The starting design was an antibody Fv modelled against an EfeO-type cupredoxin-like domain-containing protein from Tateyamaria, with both chains resting on a surface made mostly of loops.

Target: MQRMMQIGAVLATLTTATAVSAAEHEILILPDAYFPSILYIDDGDTVIFVNLTESDHNIVAKNGKWAVGPIGPNSTHSMVVEKGTQTTFYDADVVSEEDGTFLVEGKMSFGEAPLD

Starting design: VH: QVQLQQSGPRLVRPSQTLSLTCAISGDSIDDDSEFWSWIRQSPSRGLEWLGRTYYDSDWANEYAVSVKSRITVNPDTSRNQFTLQLNSVTPEDTALYYCARGVFGSGGGGFDYWGQGTLVTVSS VL: QSALTQPASVSGSPGQSITISCTGTSSDVGYSNFVTWYQQHPDKAPKVLLYYVSRRPSGVSSRFSGSKSGNTASLTISGLQAEDQADYHCSSLASSSTFVFGGGTKLTVL

Here is the predicted structure of the unmutated complex.
């Protein structure tokens, strides 16, 4: 709906084309991975974690400054990201039984995704 | 095998700076999966975490609120070591000081290797 | 003053189970599962016993178990043995990205 109005109305209102809307991005929580494994974001964007598994999952920032969860099966949780937000995170519920390290890592990166 | 070897003076006068060094072998201080902390222990306060340094695209520090105004923890990559500097010490800073390693991917809370400990006395 | 509250001492007889509590706030123990338990024998550095509330490093007996509810974490030692006589410490990674410790618990095996 917004796109069709944007074509017609955009020609009338595009004098403000420098206004940047915060985007929303999804990260899918899978049993042994995040998808995408690297999410490209801008300052002020919203990241939505979507749990596609049958168990609760907790997400923890590498430096401990943010944590999300538990996120229940088929549930979501949103967070706003800013420059300075810790961009490496782990699935706290998927760990090595041998040494307790987190086996699933995800990343966010400020900037454009590489081509290919 | 990872080992942490501490050095530094054991007696410090009030109002001076306490300085300790922790040398690392069997590991690299700039391994971005790891962080390096100072922890002290006294009969009256038990274990008390003071601060850490770690490499994550750049060097970062976090410090305990109780000492934040007086503490610096610095890495030295060329010597593979890190230091504690605690300014303006009082007799209440008398404690057994440890350096310790932590690993981010192991739940962010476990200190798996510890130095031998240095008993620092602050007195006239 | 320690940030986390532990009982100062606990005792038990060989073969019994004992539990040590560690109570904090919604900014530390209640903030996340970054809770670690340490065992410390006299004149030794602390050794990790449990991390992430309940997980055991390789080489730690299954007699040690952990749990957390709200702002309180618990360490349970089953089948108490003489060598379990030690000090036990809890720690938490707080929301400020700082660590806090409990005051420690001296376990006496009778």
């Amino acid at each position: 709906m917004q796109r069709m109005m944007q074509i017609g109305a955009v020609l009338a209102t595009l004098t403000t084309a420098t206004a940047v809307s915060a985007a929303e991005h999804e990260i899918l929580i899978l049993p042994d991975a995040y998808f995408p494994s690297i999410l490209y974001i801008d300052d002020g964007d919203t990241v939505i974690f979507v749990n596609l598994t049958e168990s609760d999952h907790n997400i923890v920032a590498k430096n401990g400054k943010w944590a999300v969860g538990p996120i229940g099966p088929n549930s979501t949780h949103s967070m706003v990201v800013e420059k300075g937000t810790q961009t490496t995170f782990y699935d706290a519920d998927v760990v090595s039984e041998e040494d307790g390290t987190f086996l699933v890592e995800g990343k966010m990166s400020f900037g454009e995704a590489p081509l290919d | 095998q990872v080992q942490l070897q501490q050095s530094g003076p054991r007696l410090v006068r009030p109002s001076q700076t306490l300085s300790l060094t922790c040398a690392i072998s069997g590991d690299s201080i700039d391994d971005d999966s790891e962080f390096w902390s100072w922890i002290r222990q006294s009969p009256s306060r038990g274990l008390e975490w003071l601060g850490r340094t770690y490499y994550d695209s750049d060097w970062a520090n976090e410090y305990a609120v109780s000492v934040k105004s007086r503490i610096t923890v610095n890495p030295d990559t060329s010597r593979n070591q890190f230091t504690l500097q605690l300014n303006s010490v009082t007799p209440e800073d008398t404690a057994l000081y440890y350096c310790a390693r932590g690993v981010f991917g192991s739940g962010g809370g476990g200190f798996d290797y510890w130095g031998q400990g240095t008993l620092v006395t602050v007195s006239s | 003053q320690s940030a986390l509250t532990q009982p100062a001492s606990v005792s038990g007889s060989p073969g019994q189970s004992i539990t040590i509590s560690c109570t904090g706030t919604s900014s530390d123990v209640g903030y996340s599962n970054f809770v670690t338990w340490y065992q410390q024998h006299p004149d030794k550095a602390p050794k990790v016993l449990l991390y992430y509330v309940s997980r055991r490093p390789s080489g730690v007996s299954s007699r040690f178990s952990g749990s957390k509810s709200g702002n309180t974490a618990s360490l349970t030692i089953s089948g108490l043995q003489a060598e379990d006589q030690a000090d036990y410490h809890c720690s938490s990674l707080a929301s400020s990205s700082t660590f806090v410790f409990g005051g420690g618990t001296k376990l006496t095996v009778l």

Antibody residues carry the prefix H: (heavy) or L: (light) and are numbered sequentially along each chain; unprefixed residues belong to the target. All structures and changes in binding were computed, not measured.

Much of the interface gathered around the target loop from Lys62 to Lys65. H:Asp56 formed a salt bridge with Lys62 and a hydrogen bond to Gln86, while H:Phe104 lay against the same lysine. H:Arg52 and L:Ser97 hydrogen-bonded to the Asn63 backbone. Elsewhere, H:Gly105 paired backbone to backbone with Phe102, and L:Phe34 rested on Val60 and Phe102.

The first design combined H:aspartate 56 to glutamate with L:serine 97 to phenylalanine and ranked lower than the start, which remained the running best. Neither new side chain could be placed reliably. A longer acid might have fitted Lys62 less well, or a bulky ring might have crowded Asn63 and Lys65, but the cause was unresolved.

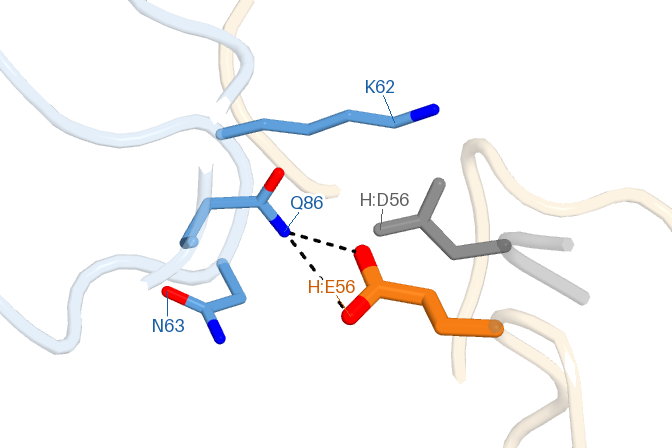
H:aspartate 56 to glutamate, with the old side chain gray, the new one orange, and target residues Lys62, Asn63 and Gln86 blue. Here and below, any dashes link polar atoms that lie close in one sampled model; the text counts only contacts that most of the models share.

Changing H:glycine 105 to lysine and H:glycine 108 to alanine was predicted to strengthen binding. The lysine kept the backbone hydrogen bond with Phe102, lay against Tyr90 and formed a salt bridge with target Glu105. Lysine suits such a site because its hydrocarbon stem can cover a ring while its charged tip reaches an acid. Position 108 made no lasting contact before or after, so the lysine was the likelier contributor, although it was not tested alone. Both substitutions were carried forward.

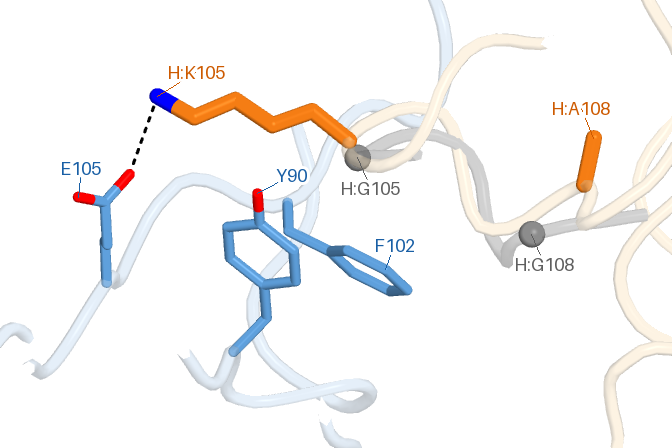
H:glycine 105 to lysine and H:glycine 108 to alanine, with target Tyr90, Phe102 and Glu105.

With L:leucine 93 to isoleucine, predicted binding was essentially unchanged. Both isomers sat against Gly64, which has no side chain and apparently did not distinguish their branching. The running best kept leucine.

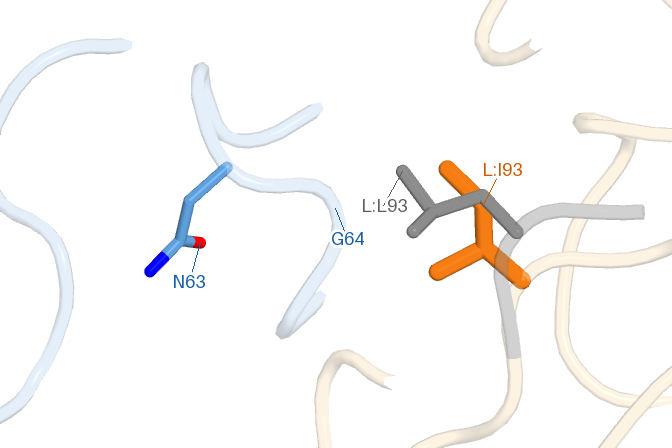
L:leucine 93 to isoleucine, with target Asn63 and Gly64.

The substitution of H:arginine 52 to asparagine was computed to be unfavorable and was dropped. The hydrogen bond to the Asn63 backbone disappeared, probably because asparagine was too short to reach it. H:Phe104 also lost its contact with Asn63, suggesting that the arginine helped hold this loop against neighboring antibody residues.

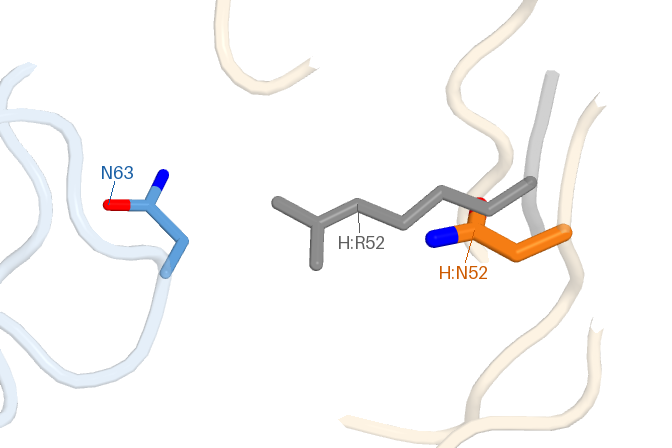
H:arginine 52 to asparagine, with target Asn63.

Pairing H:phenylalanine 104 to methionine with L:arginine 55 to lysine was expected to reduce affinity. Methionine still touched Lys62 and Asn63, while the lysine exchanged a hydrogen bond to the Ala92 backbone for contact with Val95. L:Tyr51 lost its bond to the Asp99 backbone. New contacts, including a salt bridge from H:Glu62 to Lys65, apparently did not make up for the lost bonds or the missing aromatic ring. Neither substitution was kept.

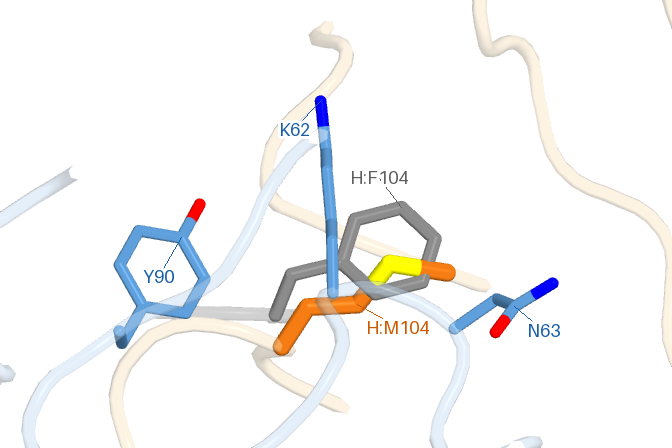
H:phenylalanine 104 to methionine, with target Lys62, Asn63 and Tyr90.

The design with L:serine 54 to asparagine and L:serine 97 to glycine ranked higher and became the running best. Position 54 stayed clear of the target. Glycine gave up the serine's hydrogen bond and only grazed Asn63 and Lys65, but H:Glu62 now lay against Lys65 in a salt bridge, and L:Tyr31 bonded to the Gly64 backbone. Removing a side chain may have let the target loop settle against these partners, though the two substitutions were not separated.

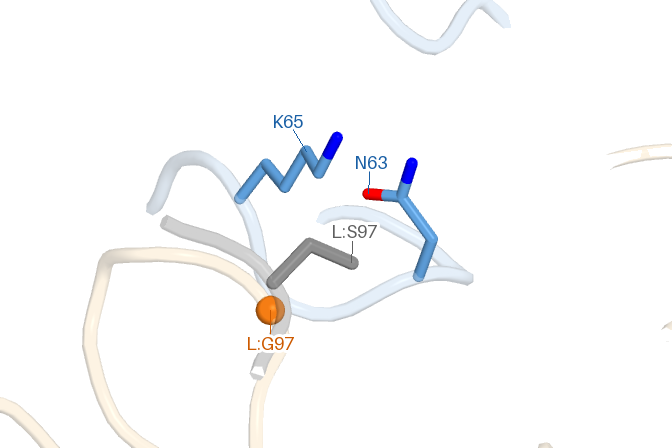
L:serine 97 to glycine, with target Asn63 and Lys65.

Changing H:tyrosine 54 to tryptophan was predicted to weaken binding, so tyrosine stayed. It had only brushed Asn63, and tryptophan found no stable contact. Meanwhile H:Asp56 lost its packing against Lys62 and its bond to Gln86, and H:Glu62 no longer packed against Lys65. The larger ring seemed to disturb its surroundings while adding nothing.

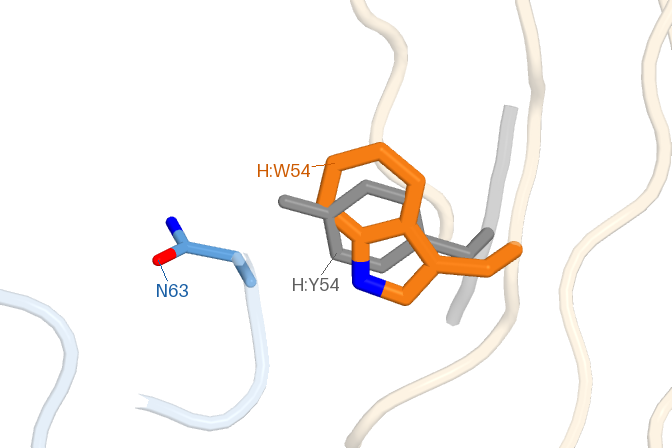
H:tyrosine 54 to tryptophan, with target Asn63.

After H:lysine 105 to tyrosine and L:tyrosine 51 to lysine, predicted binding was reduced, and both were discarded. The hydrogen bonds to the Phe102 and Asp99 backbones survived. However, the new tyrosine lay on Thr101 instead of Tyr90 and, being uncharged, could not form the salt bridge with Glu105. This pointed to position 105 without excluding a cost at L:51.

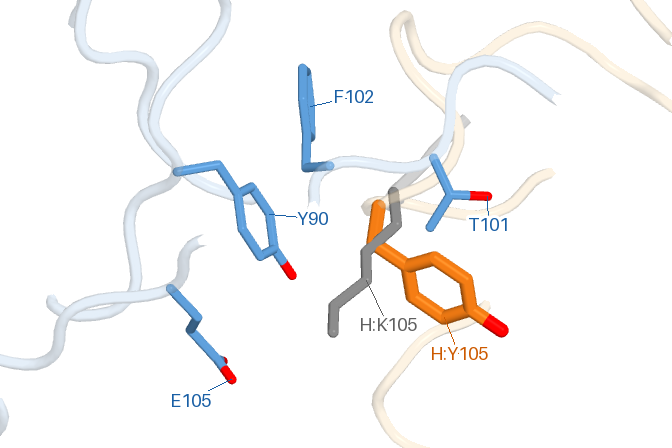
H:lysine 105 to tyrosine, with target Tyr90, Thr101, Phe102 and Glu105.

A design carrying H:arginine 52 to proline and L:tyrosine 31 to asparagine ranked far lower and was set aside. The arginine had bonded to the Asn63 backbone, and the tyrosine had bonded to the backbones of Gly64 and Trp66 while resting on Trp66. The positions of both replacements were uncertain. Plausibly, both chains lost their hold on the same stretch of target, and proline, which donates no hydrogen bond, may also have distorted the antibody backbone.

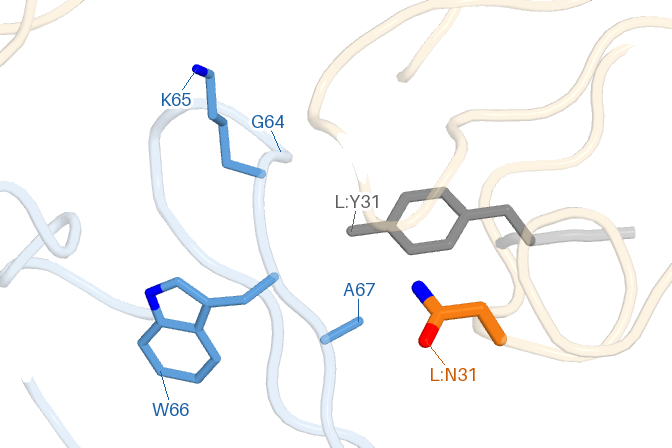
L:tyrosine 31 to asparagine, with target Gly64, Lys65, Trp66 and Ala67.

The single substitution of L:serine 32 to alanine was expected to enhance affinity and joined the running best. Serine had made no lasting contact, and alanine only skimmed Ala67. L:Phe34 shifted from Phe102 to Gly64, H:Lys105 lost its salt bridge, and L:Arg55 lost contact with Val95. These changes did not readily explain the gain, but they suggested that the bridge to Glu105 was dispensable.

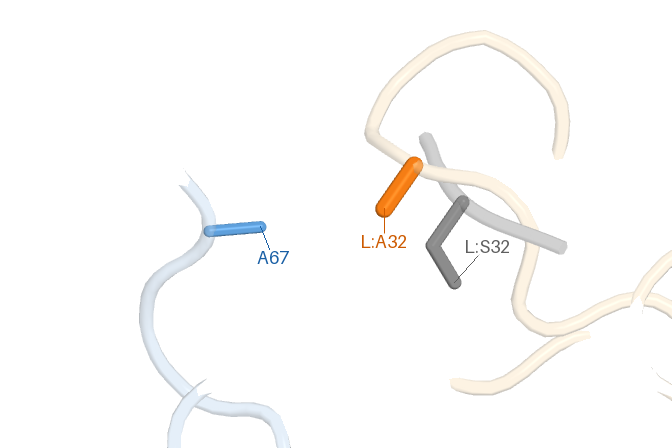
L:serine 32 to alanine, with target Ala67.

Combining H:aspartate 32 to tyrosine with H:aspartate 56 to glutamate left predicted binding about the same, and neither was adopted. H:32 bonded to Lys62 through its backbone, which tyrosine preserved. Glutamate kept the bond to Gln86 but lost its hold on Lys62, perhaps offset by new packing of H:Phe104, H:Lys105 and H:Ser106. Its tolerance here hinted that the phenylalanine at L:97 had been the greater burden in the first design, although the backgrounds differed.

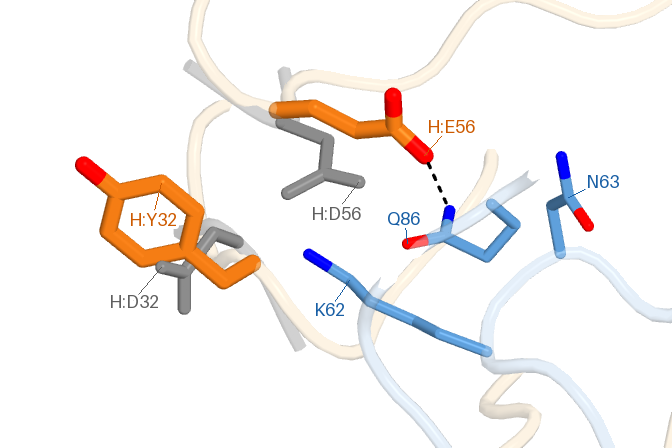
H:aspartate 56 to glutamate and H:aspartate 32 to tyrosine, with target Lys62, Asn63 and Gln86.

Together, H:aspartate 58 to arginine and H:lysine 105 to glycine were computed to be unfavorable and were not retained. Neither residue at H:58 engaged the target. Glycine kept the backbone bond with Phe102 but lost the contact with Tyr90, and L:Phe34 came off Gly64. With H:Ala108 still present, this supported a role for the lysine's stem, though the charge reversal at H:58 could also have mattered.

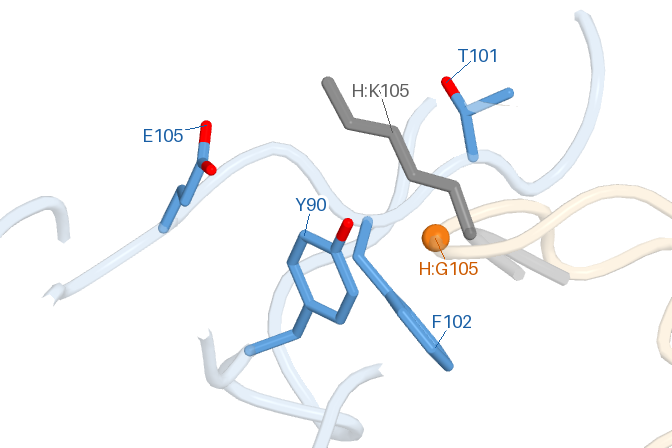
H:lysine 105 to glycine, with target Tyr90, Thr101, Phe102 and Glu105.

Changing H:aspartate 32 to lysine and L:phenylalanine 34 to methionine was predicted to weaken binding, leaving the running best in place. The backbone bond to Lys62 persisted, and methionine touched Val60 and Phe102 rather than Val60 and Gly64. The salt bridge to Glu105 returned, while H:Phe104 lost Asn63. A positive charge near Lys62 may have been costly, but the contacts did not settle this.

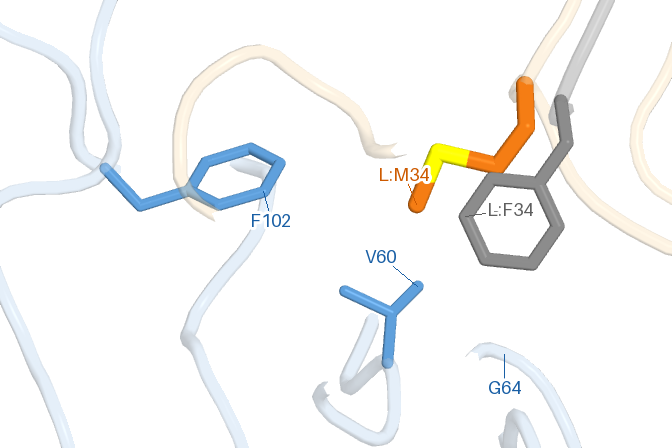
L:phenylalanine 34 to methionine, with target Val60, Gly64 and Phe102.

The design with H:serine 106 to methionine and L:phenylalanine 34 to serine ranked about level with the running best and did not replace it. Position 106 moved from grazing Phe102 to grazing Thr101, and the small serine at L:34 lost the ring's contacts with Val60 and Gly64. Compensation may have come from H:Phe104, which reached Tyr90, and L:Tyr51, which met Gly100 and bonded to the Thr101 backbone.

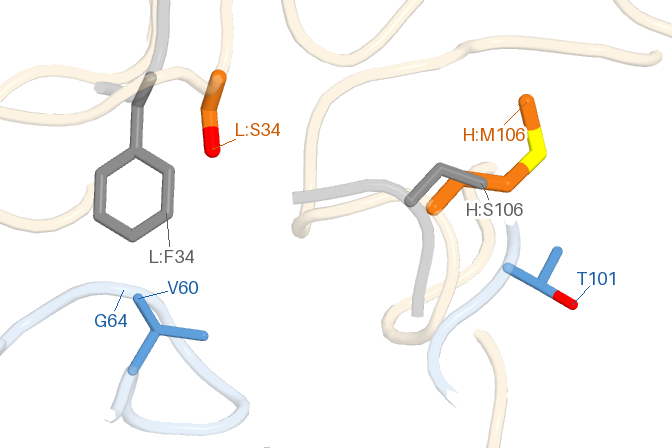
L:phenylalanine 34 to serine and H:serine 106 to methionine, with target Val60, Gly64 and Thr101.

The best design overall carried H:Lys105, H:Ala108, L:Ala32, L:Asn54 and L:Gly97. It ranked far higher than the start, and its interface was predicted with confidence.

Final design: VH: QVQLQQSGPRLVRPSQTLSLTCAISGDSIDDDSEFWSWIRQSPSRGLEWLGRTYYDSDWANEYAVSVKSRITVNPDTSRNQFTLQLNSVTPEDTALYYCARGVFKSGAGGFDYWGQGTLVTVSS VL: QSALTQPASVSGSPGQSITISCTGTSSDVGYANFVTWYQQHPDKAPKVLLYYVNRRPSGVSSRFSGSKSGNTASLTISGLQAEDQADYHCSSLASSGTFVFGGGTKLTVL

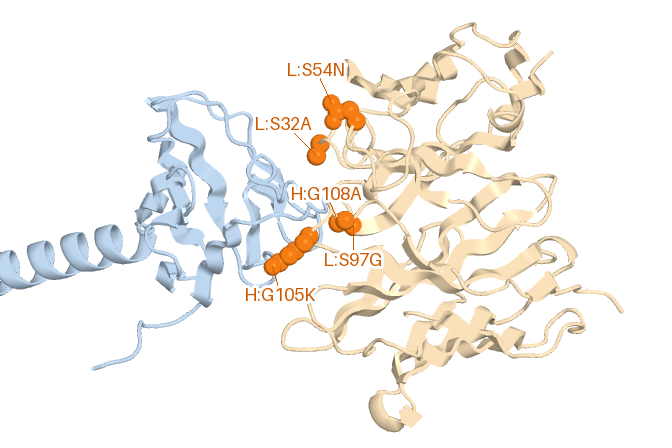
The final complex, with the target pale blue, the antibody pale orange and side chains that differ from the start as orange spheres.

The predictions favored a binder that held the target backbone from Asn63 to Trp66 with long hydrogen-bonding side chains, H:Arg52 and the aromatic L:Tyr31. Acids at H:56 and H:62 met Lys62 and Lys65, and the ring of H:Phe104 covered Lys62 and Asn63. At H:105 the preferred designs had lysine, apparently more for its contact with Tyr90 than for a salt bridge. Small residues suited L:32 and probably L:97, whereas L:93 accepted either leucine or isoleucine, and the ring at L:34 was expendable in one pairing. The predictions argued against shortening H:Arg52 or enlarging H:Tyr54 and, less certainly because those substitutions came in pairs, against bulk at L:97, a positive charge at H:32, or replacing H:Phe104 and L:Arg55.